# Tuning a nanobody against a Cro/CI family regulator

A lysine on one of the target's helices is the most distinctive residue of this site. In the starting complex, the binder lays aromatic rings against it and meets its charged tip with an aspartate and a serine. The target is a bacterial Cro/CI family transcriptional regulator, possibly a single domain of it, and the binder is a 117-residue nanobody (VHH). All structures here are modeled, so read every binding effect as a prediction rather than a measurement.

Target sequence: MAISYNLLWKKLIDLGMSKTDMMRRANISTNVLARLSKGEPVSMDSMEKICKVLNCNIGDVMEFVTDEANGGKNA

Starting nanobody: QLQLVESGGGLVQAGGSLRLSCTASGSTSSSGWFRQGPGKEREFVAYIFTYDGSTYYADSVKGRFTISRDNAKNTLYLQMNSLKSEDTAVYYCAAKAAGSRGGGAVWGKGTRVTVSS

Predicted starting complex, target first:
Amino acid sequence: MAISYNLLWKKLIDLGMSKTDMMRRANISTNVLARLSKGEPVSMDSMEKICKVLNCNIGDVMEFVTDEANGGKNA
Amino acid sequence: QLQLVESGGGLVQAGGSLRLSCTASGSTSSSGWFRQGPGKEREFVAYIFTYDGSTYYADSVKGRFTISRDNAKNTLYLQMNSLKSEDTAVYYCAAKAAGSRGGGAVWGKGTRVTVSS
């Protein structure tokens, strides 16, 4: 099982929001944004902040992927 | 405020290539390409984020299209190779101005691409 944030990036694309704009509006650190971009775990506090800004739930921005889908859907 | 002008569209045979350009009046923090084919809804094609240079593609264009930017010219490119008839559409550039908050992306007027068999 691996983490995928491809749903998050898709949502930013649809909203016309940059990654740094999301970081600033959600009040998350540059380290958190870097981990998200690498597909690494972040705290649930960080995920809550992101979901509040995007007016959505955690299932709208992340998923656990099987071995076949590892590396995200946009690869 | 931010203005986007697409160019590079035209008529091309299937299997051919085109490069689309989108010149922005200022710096952008994210930008990408969307398209609308005859009788279809507008669909995502390719996107690039300035933060890390990461790129994202629709499944239908992966391996054939490449998005890139020239920061010095404030210009976004879409290299389209191995074109198919289903790629026929009006291609729109969309971008978010650097440093802006609120509001959505700004859109260009589009450039038509026609792929003939």

Numbering runs sequentially along each chain and follows no antibody scheme. The lysine is target Lys19, surrounded by Phe49, Tyr51, Asp52 and Ser54 from CDR2, the binder's second variable loop. Nearby, target Trp9, Leu12 and Ile13 form a hydrophobic helical patch, covered by binder Phe44, Tyr47, Phe49 and Tyr56. Between the patch and the lysine runs a short target loop, Gly16 to Ser18, where binder Ser30 rests on Ser18.

Each round makes one substitution in the working design, meaning the best sequence so far, and is judged against it.

## Round 1: Y56H

Our model estimates that Y56H boosts binding. Binder Tyr56, just past CDR2, lies against target Trp9 and Ile13, and histidine keeps both contacts. A smaller, more polar ring may sit more comfortably on this part of the patch, but the unchanged contacts do not explain the gain. His56 is carried forward.

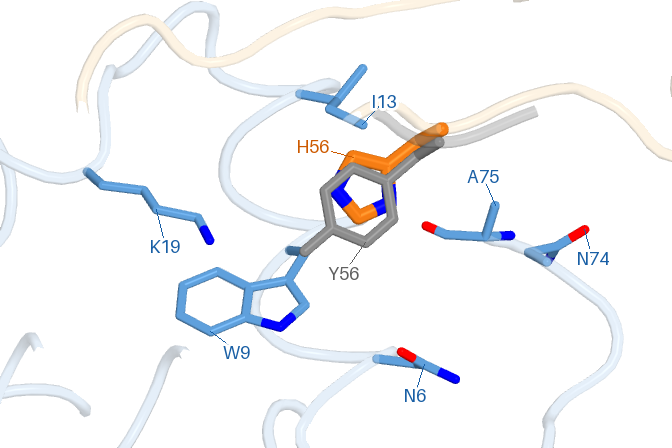
Y56H near target Trp9, Ile13 and Lys19, with the old side chain in gray, the new one in orange and target residues in blue. These views use one predicted model apiece and draw its polar contacts as dashes; the description keeps to bonds found in a majority of the models.

## Round 2: K96S

The sequence containing K96S is predicted to bind the target far more loosely. In the working design, binder Lys96 in CDR3 forms a salt bridge with target Asp21. Serine is short and uncharged, so it cannot replace that pairing. This could account for the drop, but the variant has no reliable modeled pose in which to check. Lys96 stays in the working design.

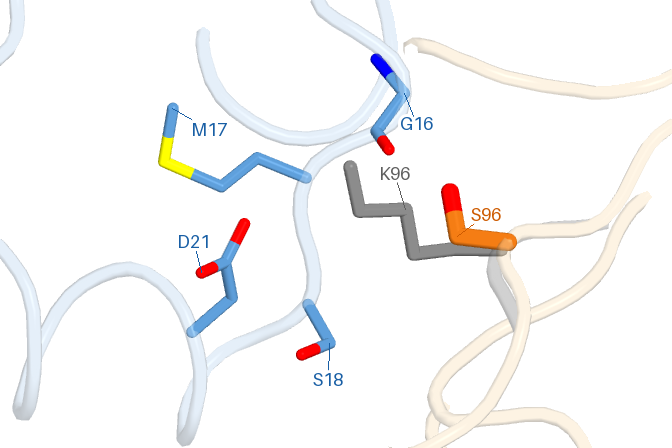
K96S laid onto the earlier design's pose, beside target Gly16, Met17, Ser18 and Asp21.

## Round 3: S30V

With S30V, this binder is expected to grip the target much worse. Binder Ser30 in CDR1 sits against target Ser18, a meeting of small polar side chains. Valine removes the hydroxyl and adds branched, nonpolar bulk, which may fit poorly against the loop. The model cannot place this variant with confidence, and Ser30 is retained.

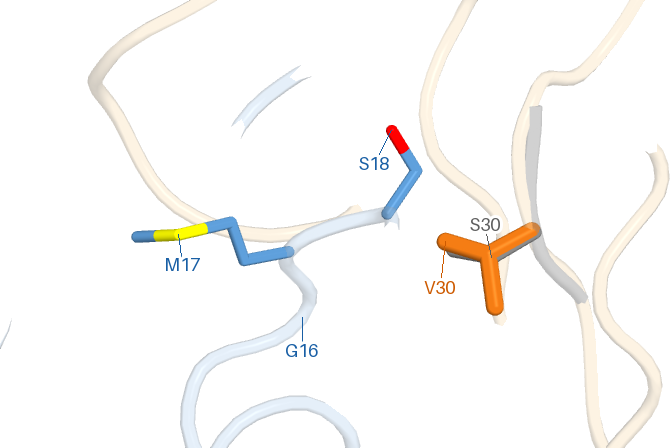
S30V overlaid on the earlier pose, with target Gly16, Met17 and Ser18.

## Round 4: G102H

For variant G102H, predicted affinity falls far below that of the working design. Binder Gly102 in CDR3 only grazes target Asp21 and Arg25, yet with histidine there the complex has no dependable arrangement. Glycine allows backbone turns that other residues resist, so its value may lie in shaping the loop or in leaving space. The substitution is dropped.

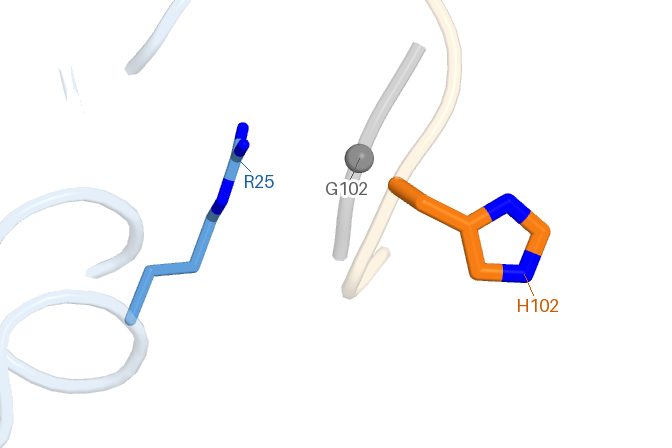
G102H placed on the earlier design's pose, near target Arg25.

## Round 5: Y47V

Think of Y47V as a large downgrade to predicted binding. Binder Tyr47, at the entrance to CDR2, helps cover target Ile13. Valine is hydrophobic too, but it probably lacks the reach and broad face needed to cover the isoleucine from this position. No trustworthy pose emerges for the variant, and the working design keeps Tyr47.

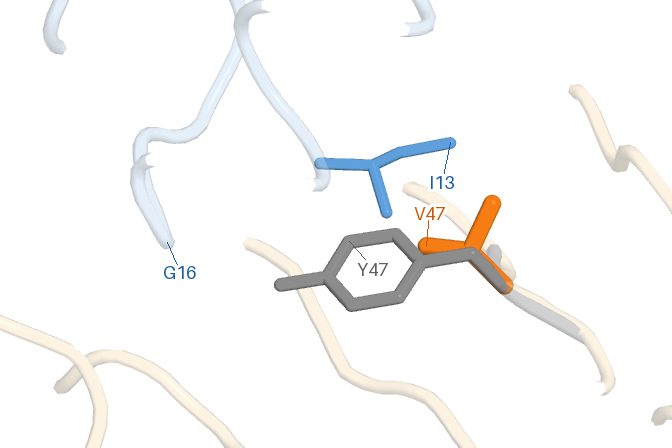
Y47V superimposed on the earlier pose, with target Ile13 and Gly16.

## Round 6: Y51Q

Our model estimates that Y51Q sharply diminishes binding. The ring of binder Tyr51 lies across target Lys19, Thr20 and Leu33, all of which offer nonpolar surface. Glutamine can still form hydrogen bonds, but its flexible, polar side chain is probably a poor stand-in for a rigid ring. Where this variant would sit is uncertain, and Tyr51 stays.

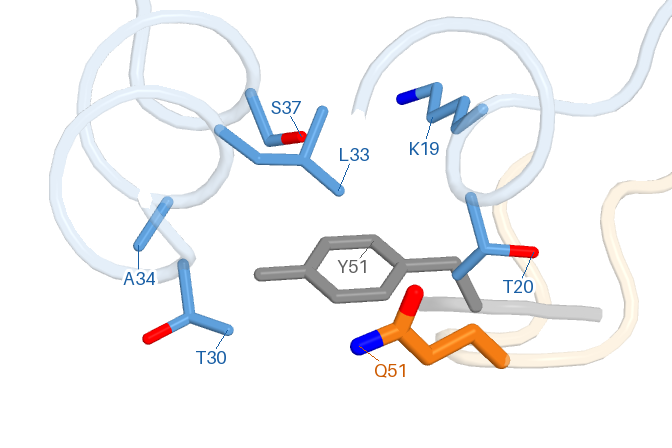
Y51Q laid onto the earlier pose, among target residues including Lys19, Thr20 and Leu33.

## Round 7: D52Y

The sequence containing D52Y is computed to bind much more loosely. Binder Asp52 rests against target Lys19 and forms a salt bridge with it. Tyrosine removes the negative charge and adds a large ring to an already aromatic loop. Either change could be responsible, and without a credible pose they cannot be told apart. Asp52 is kept.

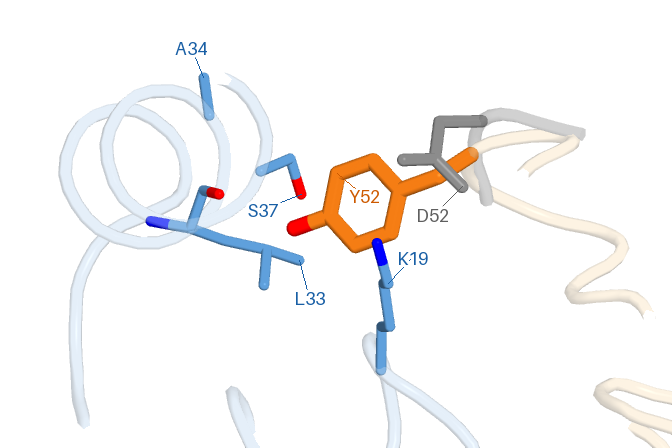
D52Y overlaid on the earlier pose, with target Lys19, Leu33, Ala34 and Ser37.

## Round 8: G102L

With G102L, the binder is predicted to grip the target far worse. Leucine replaces the glycine that skims target Asp21 and Arg25, and again the model finds no convincing complex. Since a polar ring and an aliphatic side chain both fare badly, the likelier cause is added bulk or lost backbone freedom. Gly102 remains.

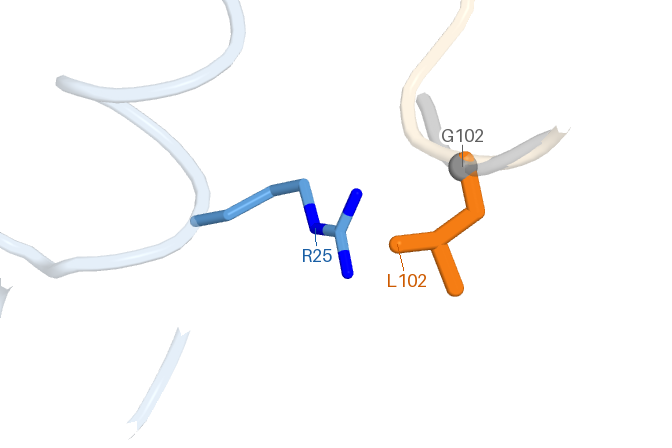
G102L placed on the earlier pose, beside target Arg25.

## Round 9: A105H

Variant A105H has higher predicted affinity than the working design. Binder Ala105, near the end of CDR3, only brushes target Leu15 and Gly16, whereas histidine settles against Gly16. A glycine leaves the target's backbone exposed, and a flat ring plausibly covers that surface better than a methyl group can. The working design now carries Y56H+A105H.

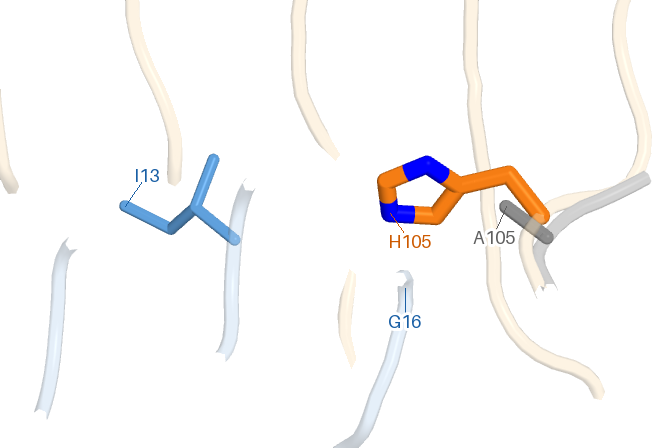
A105H with target Ile13 and Gly16.

## Round 10: S54T

Think of S54T as a major downgrade to modeled binding. Binder Ser54 hydrogen bonds to target Lys19, and threonine preserves that bond. The changes appear in its neighbors: binder Asp52 gains a hydrogen bond to target Ser37, while binder Tyr51 loses its packing against Lys19. The extra methyl group may nudge CDR2 out of its fit around the lysine, which is a good reason to check the surroundings of even a conservative substitution. Ser54 stays.

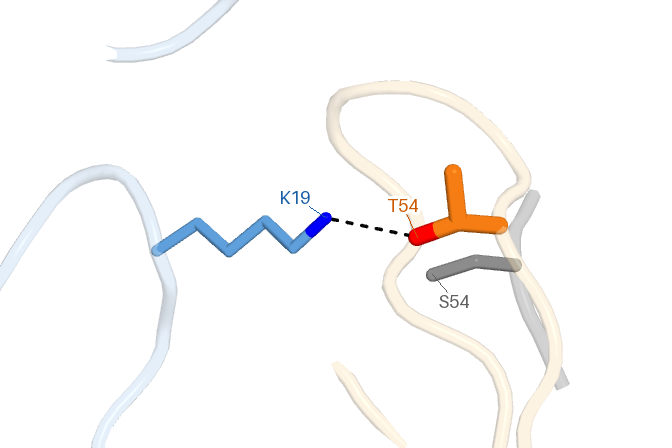
S54T beside target Lys19.

## Round 11: H105L

Our model estimates that H105L greatly weakens binding. Binder His105 lies against target Gly16, while the leucine variant cannot be positioned reliably. With histidine preferred over both alanine and leucine, simply adding size or hydrophobicity seems insufficient. The ring's flatness or polarity may be what suits the exposed backbone. His105 is retained.

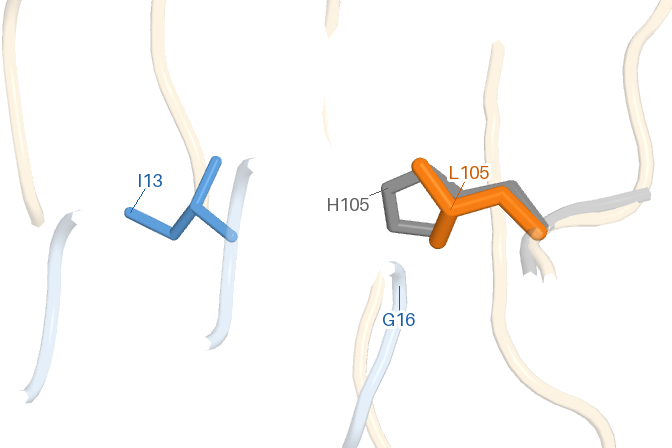
H105L superimposed on the earlier pose, with target Ile13 and Gly16.

## Round 12: S29T

The sequence containing S29T is predicted to bind about as tightly as the working design. Binder Ser29 in CDR1 makes only glancing contact with target Ser18, and so does threonine. Unlike its neighbor Ser30, this position lies at the fringe of the interface, where an extra methyl group appears to matter little. The working design is unchanged.

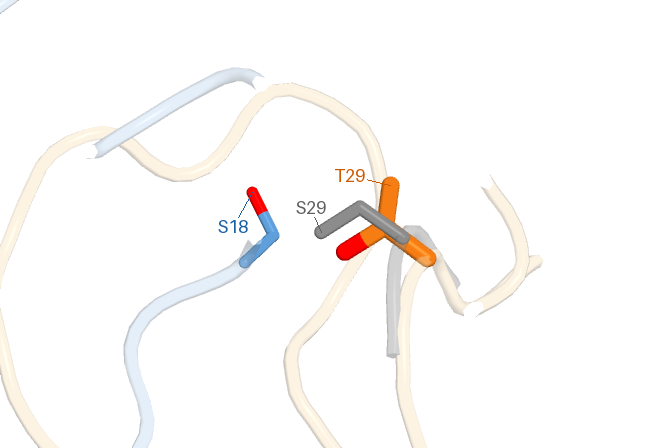
S29T next to target Ser18.

## Round 13: S54M

With S54M, this binder is expected to grip the target worse. Methionine gives up the hydrogen bond to target Lys19 and leans on target Trp9 instead. A close approach of like charges, binder Arg101 and target Arg24, also disappears, but neither change seems to be enough compensation.

Threonine keeps the hydrogen bond and suffers a larger predicted loss, so that bond cannot be the whole explanation. The position may favor a hydroxyl on a small, unbranched side chain. Ser54 is kept.

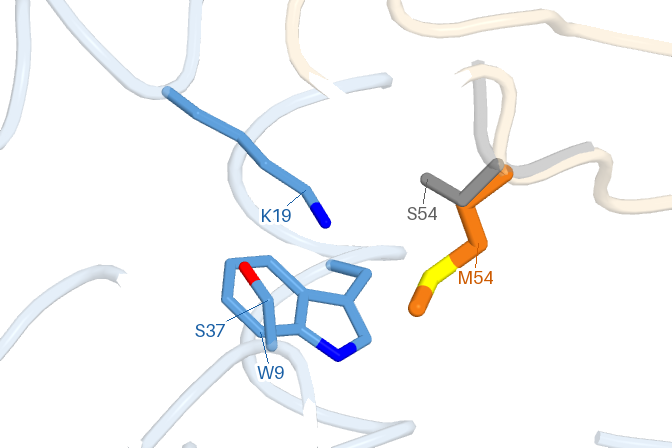
S54M with target Trp9, Lys19 and Ser37.

## Round 14: K96S

Variant K96S, now made on the Y56H+A105H background, has increased predicted affinity relative to the working design. Here binder Lys96 has no salt bridge and only skims target Gly16 and Asp21. Serine replaces those marginal contacts with a hydrogen bond to the backbone of Gly16.

The same substitution causes a large predicted loss in round 2, and the backgrounds differ only by A105H. A reasonable inference is that His105 alters how CDR3 sits, leaving the lysine with little to contribute and putting a serine within reach of the target loop. Ser96 joins the working design.

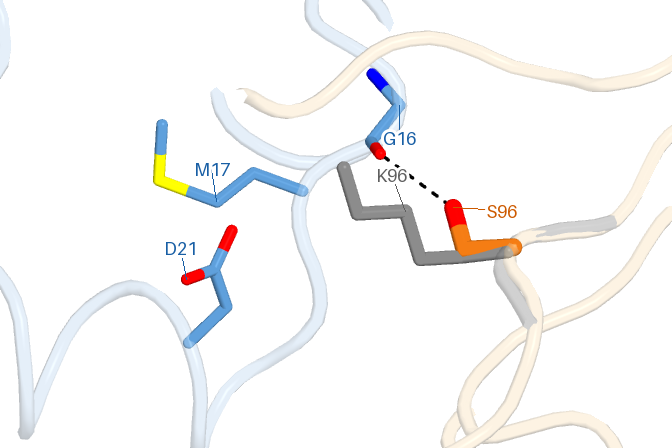
K96S beside target Gly16, Met17 and Asp21.

## Round 15: Y51E

Think of Y51E as a steep downgrade to predicted binding. Glutamate hydrogen bonds to target Ser18 and Thr20 and to the backbone of Lys19 and Thr20. It still lies against Lys19 and Thr20, but the tyrosine's contact with target Leu33 is gone, and binder Ser30 and Phe49 both lose their packing against Ser18.

The new hydrogen bonds apparently cannot repay the lost packing and the cost of pulling a charged group out of water. Together with the glutamine result, this suggests that the ring itself matters. Tyr51 stays.

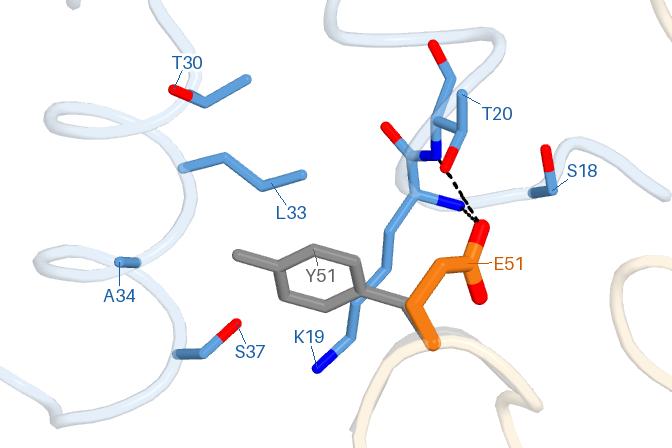
Y51E among target residues including Ser18, Lys19, Thr20 and Leu33.

## Round 16: S100G

Our model estimates that S100G leaves binding about the same. Binder Ser100 in CDR3 hydrogen bonds to target Arg24 through its own backbone, and glycine does likewise, which probably explains why the side chain is dispensable. Binder Phe49 also picks up contact with target Trp9, with no clear benefit. The working design keeps Ser100.

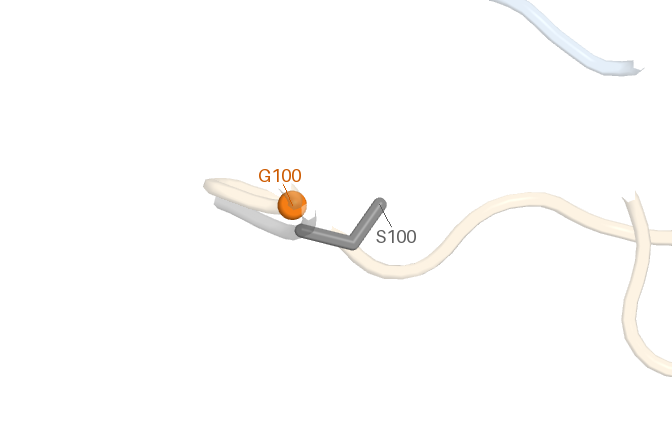
S100G, with no target residue close enough to be drawn.

## Round 17: F49Q

The sequence containing F49Q is predicted to bind far more loosely. Binder Phe49 touches target Leu12, Ile13, Ser18 and Lys19, linking the hydrophobic patch to the lysine. Glutamine would put a polar amide in that largely nonpolar space and probably fill it less well, though the variant's pose is too uncertain to confirm this. Phe49 is retained.

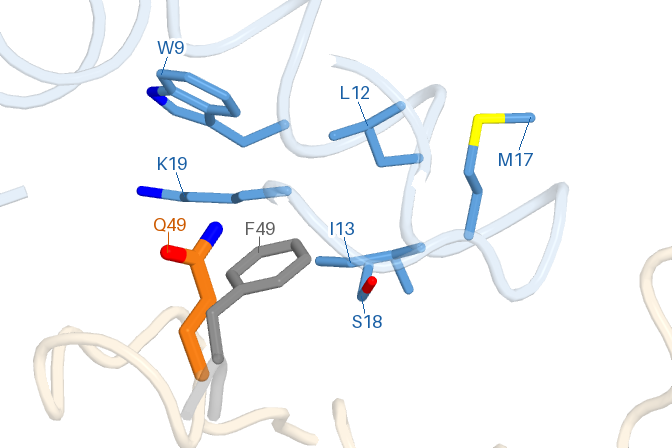
F49Q laid onto the earlier pose, among target residues including Leu12, Ile13, Ser18 and Lys19.

## The final design and what this target wants

The best design overall carries Y56H+K96S+A105H. It is predicted to bind far better than the starting nanobody, and its interface is modeled with confidence.

Final nanobody: QLQLVESGGGLVQAGGSLRLSCTASGSTSSSGWFRQGPGKEREFVAYIFTYDGSTHYADSVKGRFTISRDNAKNTLYLQMNSLKSEDTAVYYCAASAAGSRGGGHVWGKGTRVTVSS

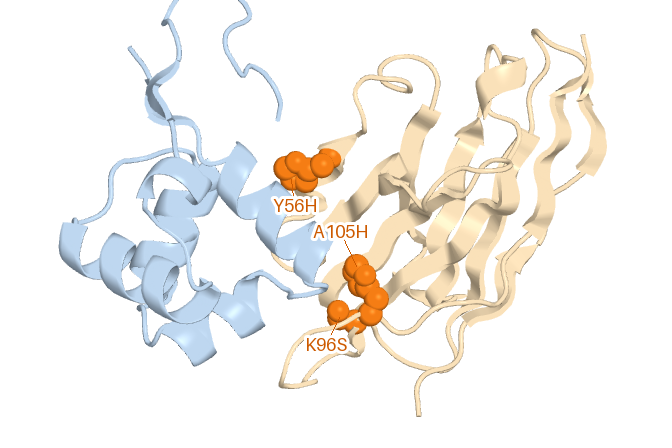
The whole final complex, with the target in pale blue, the binder in pale orange and the side chains changed by Y56H+K96S+A105H as orange spheres.

The predictions favor aromatic cover over the target's hydrophobic patch. Binder Phe44, Tyr47, Phe49 and His56 converge on target Ile13, with His56 also reaching Trp9. Histidine is preferred to tyrosine at position 56, while valine at 47 and glutamine at 49 are strongly disfavored. The role of Phe44 is inferred from its contact alone.

Around target Lys19, the predictions favor a ring at binder position 51, a negative charge at 52 and a small hydroxyl side chain at 54. Along the target's short loop, they favor binder Ser30 against Ser18 and binder His105 against Gly16. Binder Ser96 adds a hydrogen bond to that glycine's backbone, but is favored only with His105 present. CDR3 also uses its own backbone, with Ser100 bonding to target Arg24 and Gly104 to the backbone of target Leu15 and Gly16.

On these predictions, avoid bulk at binder position 102, branched side chains at 30 and 54, leucine at 105, and trading an interface ring for extra hydrogen bonds. Positions 29 and 100 tolerate the small changes tried, so they look like the safest places to vary the sequence.